An isoleucine on a helix of the Gilliamella antitermination protein lay at the centre of this nanobody's site, with a valine one turn before it and an arginine one turn after. All structures and changes in binding described here were computed, and none was measured in the laboratory.

Target sequence: MLLEYAITMVDPKSVNLLFTASTTKGQFTKSDVMVSLGILQSRCPFGLSLILAKYQKDKSSRERALSILKQECSASIPYHVRKTASKKLNLVIHTLCNLVINDYSRTADTVILPCRCRGRGLVNGNVCTRCHGNGIRRISSVKIYNLMIGILDIEKTAWVRYWKPFYDELISKCEAAESEAAKEFKKITD

Starting nanobody: QVQLVESGGGLVQAGGSLRLSCAASESLSSFDVVGWFRQAPGPEREFVATITTRNGYPYYRNSVKGRFTISRDNAKNTVYLQMNNMKPEDTAVYYCAAIRADSNKRLRELYYWGQGTQVTVSS

Co-folded model of the target and the binder:
Amino acid sequence: MLLEYAITMVDPKSVNLLFTASTTKGQFTKSDVMVSLGILQSRCPFGLSLILAKYQKDKSSRERALSILKQECSASIPYHVRKTASKKLNLVIHTLCNLVINDYSRTADTVILPCRCRGRGLVNGNVCTRCHGNGIRRISSVKIYNLMIGILDIEKTAWVRYWKPFYDELISKCEAAESEAAKEFKKITD
Amino acid sequence: QVQLVESGGGLVQAGGSLRLSCAASESLSSFDVVGWFRQAPGPEREFVATITTRNGYPYYRNSVKGRFTISRDNAKNTVYLQMNNMKPEDTAVYYCAAIRADSNKRLRELYYWGQGTQVTVSS
């Protein structure tokens, strides 16, 4: 079973679609899907939490994803970022991870700035390399910088060299976690 | 020989609260998830809630979200279901379940079940 399909099926705000065409082999109940998501939460807690935050706007899952990302951030924070943050390290990690989660969780229906693929996610039948099929742009480096200098003095050259690449690494961790969760869910439901 | 023993069921008035307990015969950490199902007359057992044994992350059926809270105590090998603001539709036999994933088995073969405890909500 595809994870995005399962998320739609158990979403409290969605109309439950009939599974007669796709589930006529037919032993997978709504309870079976919920148990499978429970198992997935044990195996891929970060990825599932991100997906539930993004597609169901689930606040508990967003808080969980933020907590896990802050642990990842603390473990991989570059020396120059940590040194600049100094006494404000916890505030910097919290702010940076919130920005990453907000950026990652954006969907085409919640953004003003579509990707240059005109929101299609495809270029000449291939996945758009700028948005990776999402149809939306990431938040600009300038906008993220302006939010961060509200809490900490960061030189623009240091931002480009050390901070923005780290931000992009955190986004990549979110993307990898979602991909891993989708693969694992297919194994659980296979 | 995994054994799961439920307790705390009974009769409660609508709007009331009840706390279920499930004691496991072995460490909760030997399972991926533990949780609760319920069966009213008619349809199959329905999912209520699970909690991951390693991280304590809960997952709820939508109709109980905000009213029920699952928790665990690894030291006592016990899972709890706190049921608040109960409704007549919550009337069922509640079953404790534990699930140990095995890639060689189908999903429904991974379950270990308790004997169940009756919960009745009067209007």
């Amino acid at each position: 079973m595809l994870l995005e399909y399962a998320i739609t099926m158990v979403d409290p705000k969605s109309v439950n679609l009939l599974f007669t065409a796709s589930t006529t082999k037919g032993q997978f109940t709504k309870s079976d899907v919920m148990v499978s998501l429970g198992i997935l939460q044990s195996r891929c807690p970060f990825g599932l939490s991100l997906i539930l935050a993004k597609y169901q706007k689930d606040k508990s899952s967003r808080e969980r994803a933020l907590s896990i990302l802050k642990q990842e951030c603390s473990a991989s924070i570059p020396y120059h970022v940590r040194k600049t943050a100094s006494k404000k390290l916890n505030l910097v990690i919290h702010t940076l991870c919130n920005l990453v989660i907000n950026d990652y969780s954006r969907t085409a229906d919640t953004v003003i700035l579509p990707c240059r693929c005109r929101g299609r996610g495809l270029v000449n039948g291939n996945v758009c390399t700028r948005c990776h099929g999402n149809g939306i742009r990431r938040i600009s480096s300038v906008k993220i910088y302006n939010l961060m200098i509200g809490i900490l003095d960061i030189e623009k050259t240091a931002w480009v060299r050390y901070w923005k690449p780290f931000y992009d690494e955190l986004i990549s961790k979110c993307e990898a976690a979602e991909s891993e969760a989708a693969k694992e869910f297919k194994k659980i439901t296979d | 020989q995994v054994q799961l023993v439920e307790s705390g069921g009974g009769l409660v008035q609508a709007g009331g609260s009840l706390r279920l307990s499930c004691a496991a015969s072995e460490s909760l950490s030997s399972f991926d998830v533990v949780g609760w199902f319920r069966q009213a007359p008619g349809p199959e057992r329905e999912f209520v809630a699970t909690i991951t044994t390693r991280n304590g992350y809960p997952y709820y059926r939508n109709s109980v979200k905000g009213r029920f809270t699952i928790s665990r105590d690894n030291a006592k090998n016990t899972v709890y279901l706190q049921m608040n603001n109960m409704k007549p539709e919550d009337t069922a036999v509640y079953y404790c379940a534990a699930i140990r994933a095995d890639s060689n088995k189908r999903l429904r073969e991974l379950y270990y079940w308790g004997q169940g405890t009756q919960v009745t909500v009067s209007s």

Residues are numbered sequentially along each chain, without an antibody numbering scheme. In the starting design, binder V33 and I99 met that isoleucine, target I39, while framework F37 and F47 covered target S31, M34 and V35. From CDR2, T52, Y57 and Y59 lay against target M34, Q41, S42 and R64. From CDR3, R108 formed a salt bridge with target D32.

The first variant, Y111F in CDR3, gave a predicted loss. The tyrosine had rested against target V35, and with phenylalanine the nanobody could not be placed reliably. Only a hydroxyl was removed, and it had made no hydrogen bond to the target, so the contacts did not explain the result.

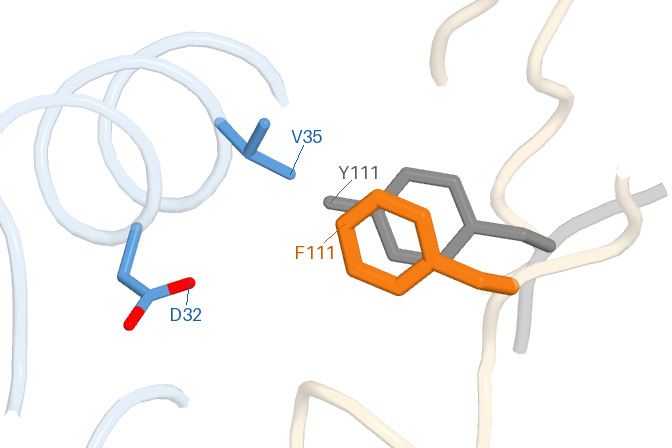
Y111F is shown near target D32 and V35, with the old side chain gray, the new one orange and target residues blue. Only one of the repeated predictions is pictured each time, with dashes for its possible hydrogen bonds; the text counts only contacts that most of the models share.

K105L, also in CDR3, brought a predicted loss against the starting design. Neither the charged lysine nor the nonpolar leucine kept a contact with the target, leaving the cause unclear.

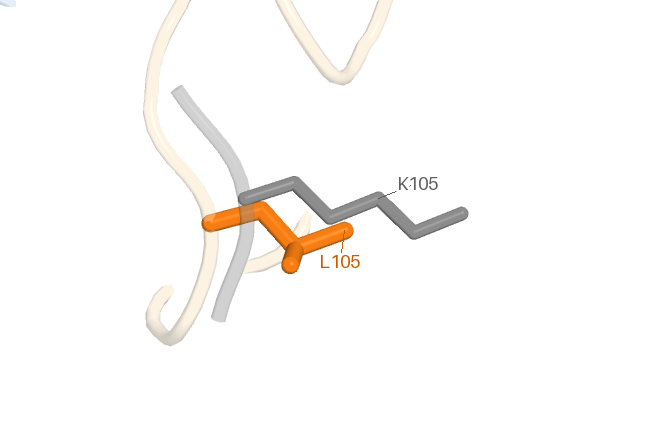
The close-up shows K105L, with no target residue near enough to draw.

T53G in CDR2 produced a predicted gain and became the current lead. Neither residue engaged the target steadily, but contacts changed elsewhere. Binder D32 in CDR1 settled against target I39 and S42, while binder R106 came near the like charge of target K25. CDR3 gave up the contacts of L107 with target D32, R108 with the backbone of target Q27, and Y111 with target V35. Glycine's flexibility may have let CDR2 and neighbouring CDR1 sit better on the helix.

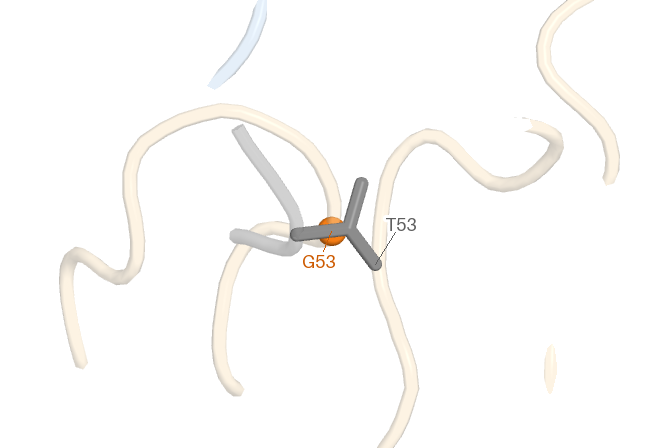
T53G is shown with no target residue within drawing range.

On this new background, K105L left predicted binding essentially unchanged and was not kept. Position 105 still had no lasting partner. Binder R108 regained its hydrogen bond to the backbone of target Q27, and binder R106 moved away from target K25, without any net benefit.

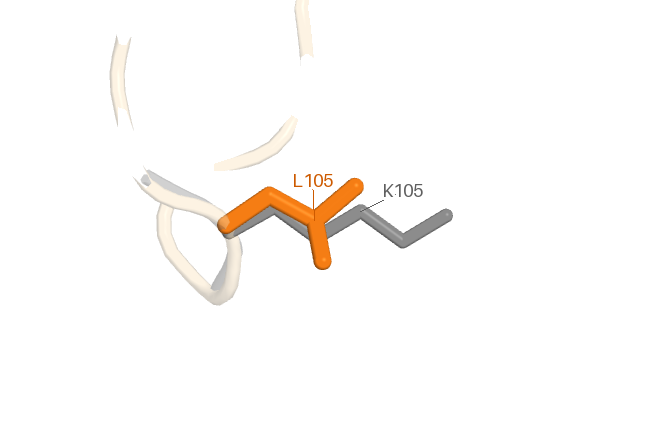
K105L is shown in the T53G background, with no target residue close enough to appear.

D102G+K105L+Y111F yielded a predicted gain, and all three substitutions joined T53G in the current lead. Binder L105 now lay against target F28 and D32 and made a backbone-to-backbone hydrogen bond with target I188. Position 102 only grazed target R43 before and after, but the backbone of binder S103 gained a hydrogen bond to that arginine. The ring at 111 stayed peripheral, brushing target V35 and I39, and binder R106 left the vicinity of target K25.

Glycine may have allowed CDR3 to bend so that the leucine could reach the target. No substitution could be credited separately, however, and the two already tried alone had not helped.

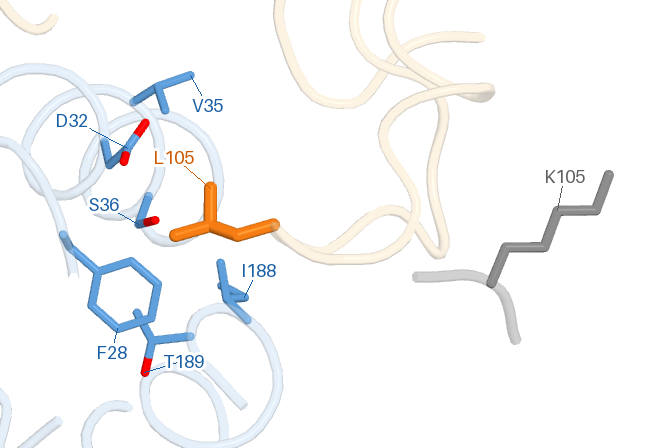
K105L is shown with target F28, D32, V35, S36, I188 and T189, the old binder overlaid on the new pose.

A large predicted loss followed P58T+N104G+L105K. In the current lead, the backbone of binder P58 had hydrogen-bonded to target Q41, N104 had leaned on target I188, and L105 had reached target F28, D32 and I188. None of the replacements held a contact. Binder R61, S103 and R106 also let go of target M34, R43 and D190, respectively, although binder L107 picked up target D32. Both CDR2 and CDR3 were disturbed, and the damage could not be assigned to one substitution.

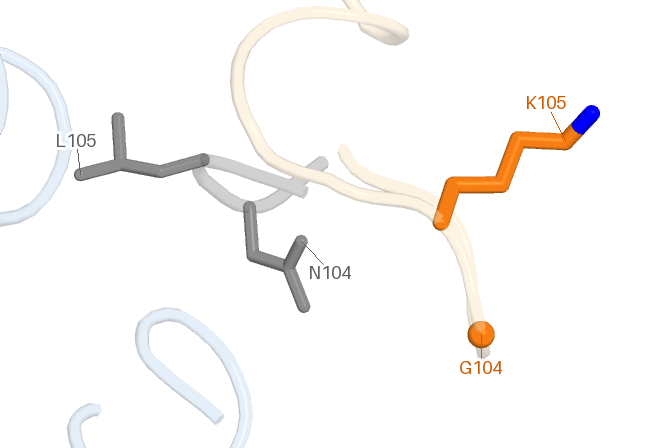
L105K and N104G are shown with the old binder overlaid on the new pose and no target residue near enough to draw.

S103G made no appreciable difference to predicted binding, so serine stayed. The hydrogen bond to target R43 came from the binder's backbone and survived with glycine, which probably explains why the side chain was dispensable.

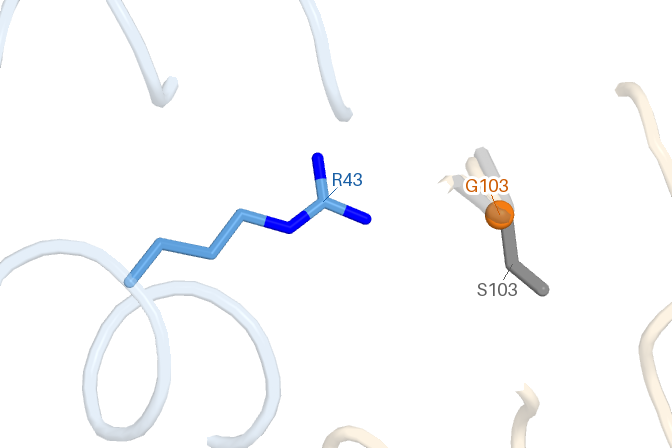
S103G is shown beside target R43.

V33I+T52Q+Y59W caused a large predicted loss. All three original residues had sat directly on the target helix: V33 on I39, T52 on Q41 and S42, and Y59 on M34, L37 and G38. The variant had no dependable binding position. Every replacement was larger, suggesting that this closely fitted face lacked room for at least one of them.

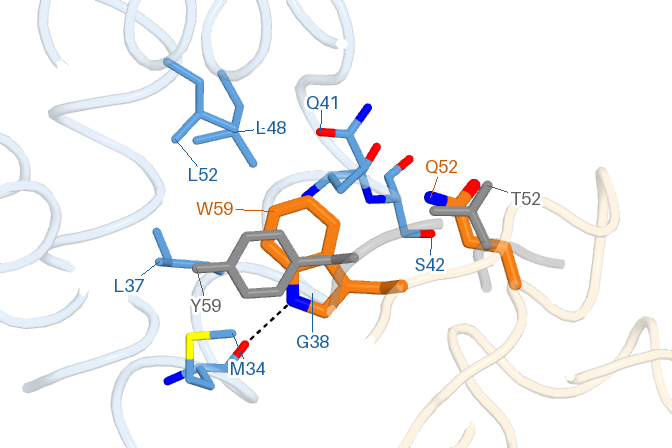
Y59W and T52Q are shown with target M34, L37, G38, Q41, S42, L48 and L52.

T50A in CDR2 also led to a large predicted loss. The threonine had only skimmed target G38, and alanine made no stable contact. The nanobody shifted, breaking the backbone hydrogen bonds from binder D32 to target S42 and from binder P58 to target Q41. Binder Y57 left target P45, while binder L107 gained target D32. The branched threonine may have supported the binding face opposite G38, where the target offers no side chain to fill the space.

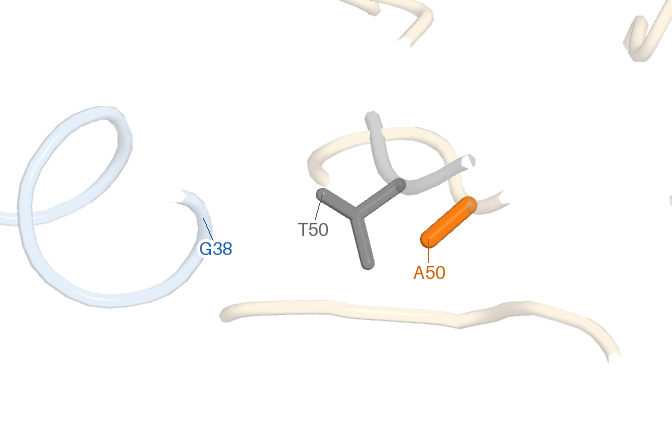
T50A is shown opposite target G38.

With I99D in CDR3, the predicted loss was large. The isoleucine had made a nonpolar contact with target I39, and the aspartate variant could not be docked with confidence. A carboxylate there would probably have had to shed water without finding a compensating partner on that hydrocarbon surface.

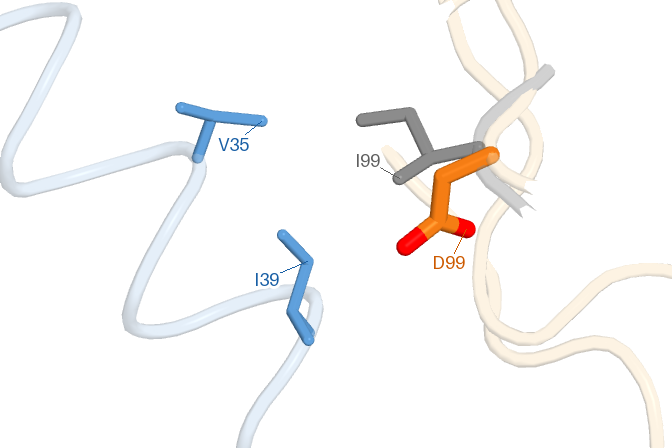
I99D is shown near target V35 and I39, with the variant overlaid on the earlier design's pose.

I99L likewise gave a large predicted loss. Leucine still touched target I39, so the contacts alone did not account for it. Taken with the aspartate result, this suggested that shape mattered as well as nonpolar character. Isoleucine branches nearer the backbone than either replacement and may have fitted the helix or braced CDR3 better.

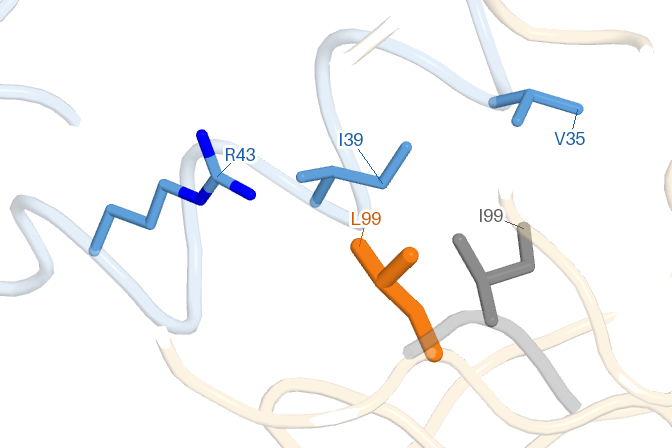
I99L is shown with target V35, I39 and R43.

G102L resulted in a large predicted loss. Glycine had made only glancing contact with target R43, yet with leucine no reliable complex emerged. The loop may have needed the space or backbone freedom that glycine allows in order to hold its arrangement in the current lead.

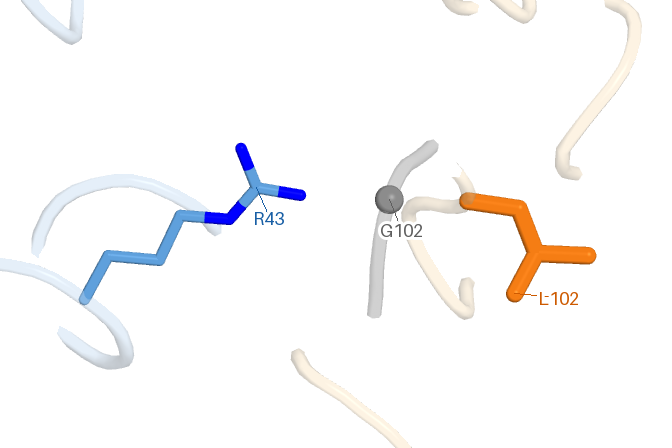
G102L is shown next to target R43.

For P58T+G102D+N104G, the outcome was a large predicted loss. The current lead had used binder P58 to bond to target Q41 and N104 to contact target I188, with G102 at the edge of target R43. The variant's placement was too uncertain to assign contacts. A preference for glycine at 102 would fit, but P58T+N104G had also been part of an earlier large loss, so the restored aspartate could not be singled out.

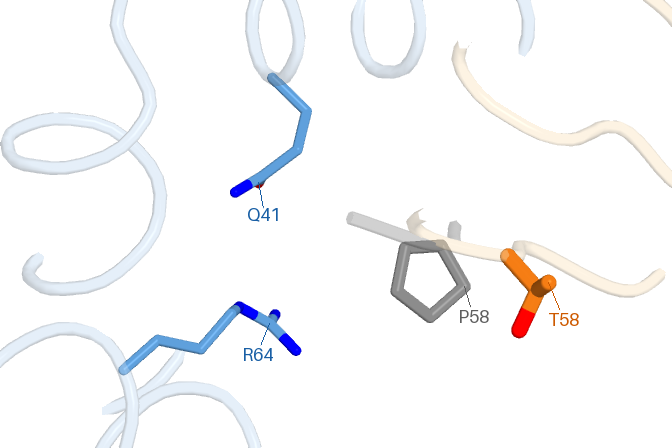
P58T is shown with target Q41 and R64.

N55D in CDR2 came out as a predicted loss. Asparagine had lightly touched target P45, whereas aspartate found no steady partner. The backbone hydrogen bonds from binder D32 and P58 to target S42 and Q41 disappeared, as did the contact of binder Y57 with target P45. New contacts from binder Y59 to target Q41, including a hydrogen bond, and from binder L107 to target F28 did not compensate. Replacing a neutral hydrogen-bond donor with a negative charge may have been unfavourable near the backbone carbonyls at the helix's end.

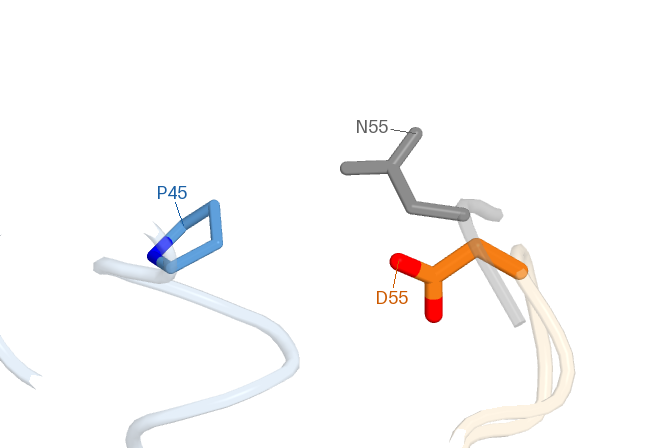
N55D is shown near target P45.

T52S in CDR2 delivered a predicted gain and was kept. Threonine had pressed against target Q41 and S42, while serine stayed against S42 and hydrogen-bonded to it. Binder N55 gained hydrogen bonds to the backbones of target Q41 and S42, and framework N62 gained one to the backbone of target V10. Binder D32 gave up packing and a hydrogen bond with target S42, though its backbone bond remained. Removing a methyl group while keeping the hydroxyl plausibly let CDR2 settle into better bonding geometry.

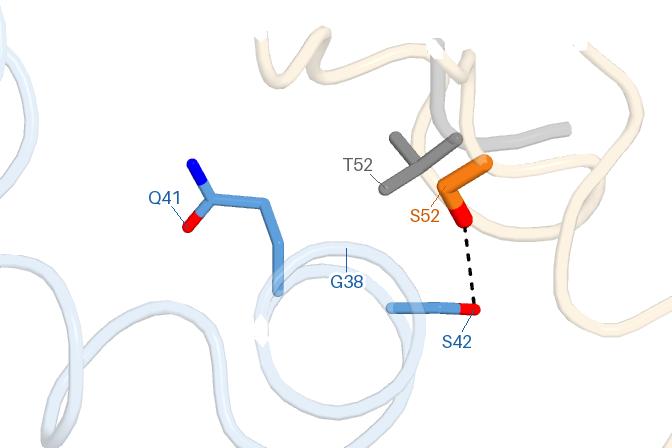
T52S is shown with target G38, Q41 and S42.

The best design overall was T52S+T53G+D102G+K105L+Y111F, which showed a large predicted gain over the start and a confidently modelled interface.

Final sequence: QVQLVESGGGLVQAGGSLRLSCAASESLSSFDVVGWFRQAPGPEREFVATISGRNGYPYYRNSVKGRFTISRDNAKNTVYLQMNNMKPEDTAVYYCAAIRAGSNLRLRELFYWGQGTQVTVSS

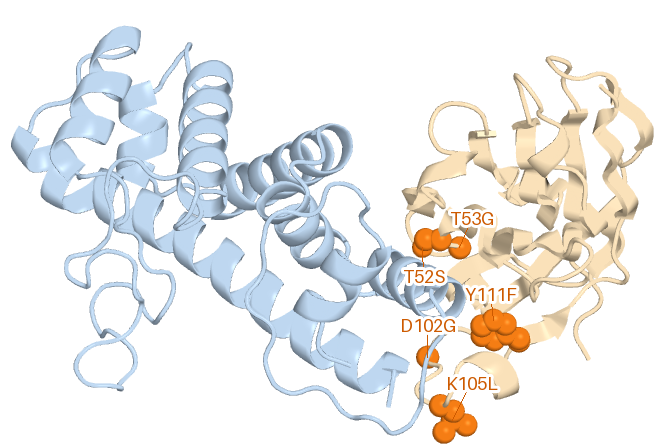
The whole final complex is shown with the target pale blue, the binder pale orange and side chains that differ from the start as orange spheres.

The predictions favoured a closely fitted nonpolar face along the target helix. Binder F37, F47 and Y59 supplied aromatic rings over target M34, V35, L37 and G38, while the branched V33 and I99 covered target I39. At the helix's polar end, they favoured a small hydroxyl side chain at binder 52 and a neutral amide at 55, bonding to target Q41 and S42 alongside the backbones of binder D32 and P58, with Y57 against target P45. Salt bridges bordered this face, joining binder D32 to target R43, binder K65 to target D58, and binder R108 to target D32.

Positions with little direct contact mattered too: the predictions preferred threonine at binder 50, glycine at 53 and probably glycine at 102. L105 and F111 were supported only as part of a combination, and position 103 bonded through its backbone with either serine or glycine. The changes to avoid, by these predictions, were aspartate at 55 or 99, leucine at 99 or 102, alanine at 50, the joint enlargement of 33, 52 and 59, and the combinations containing P58T+N104G.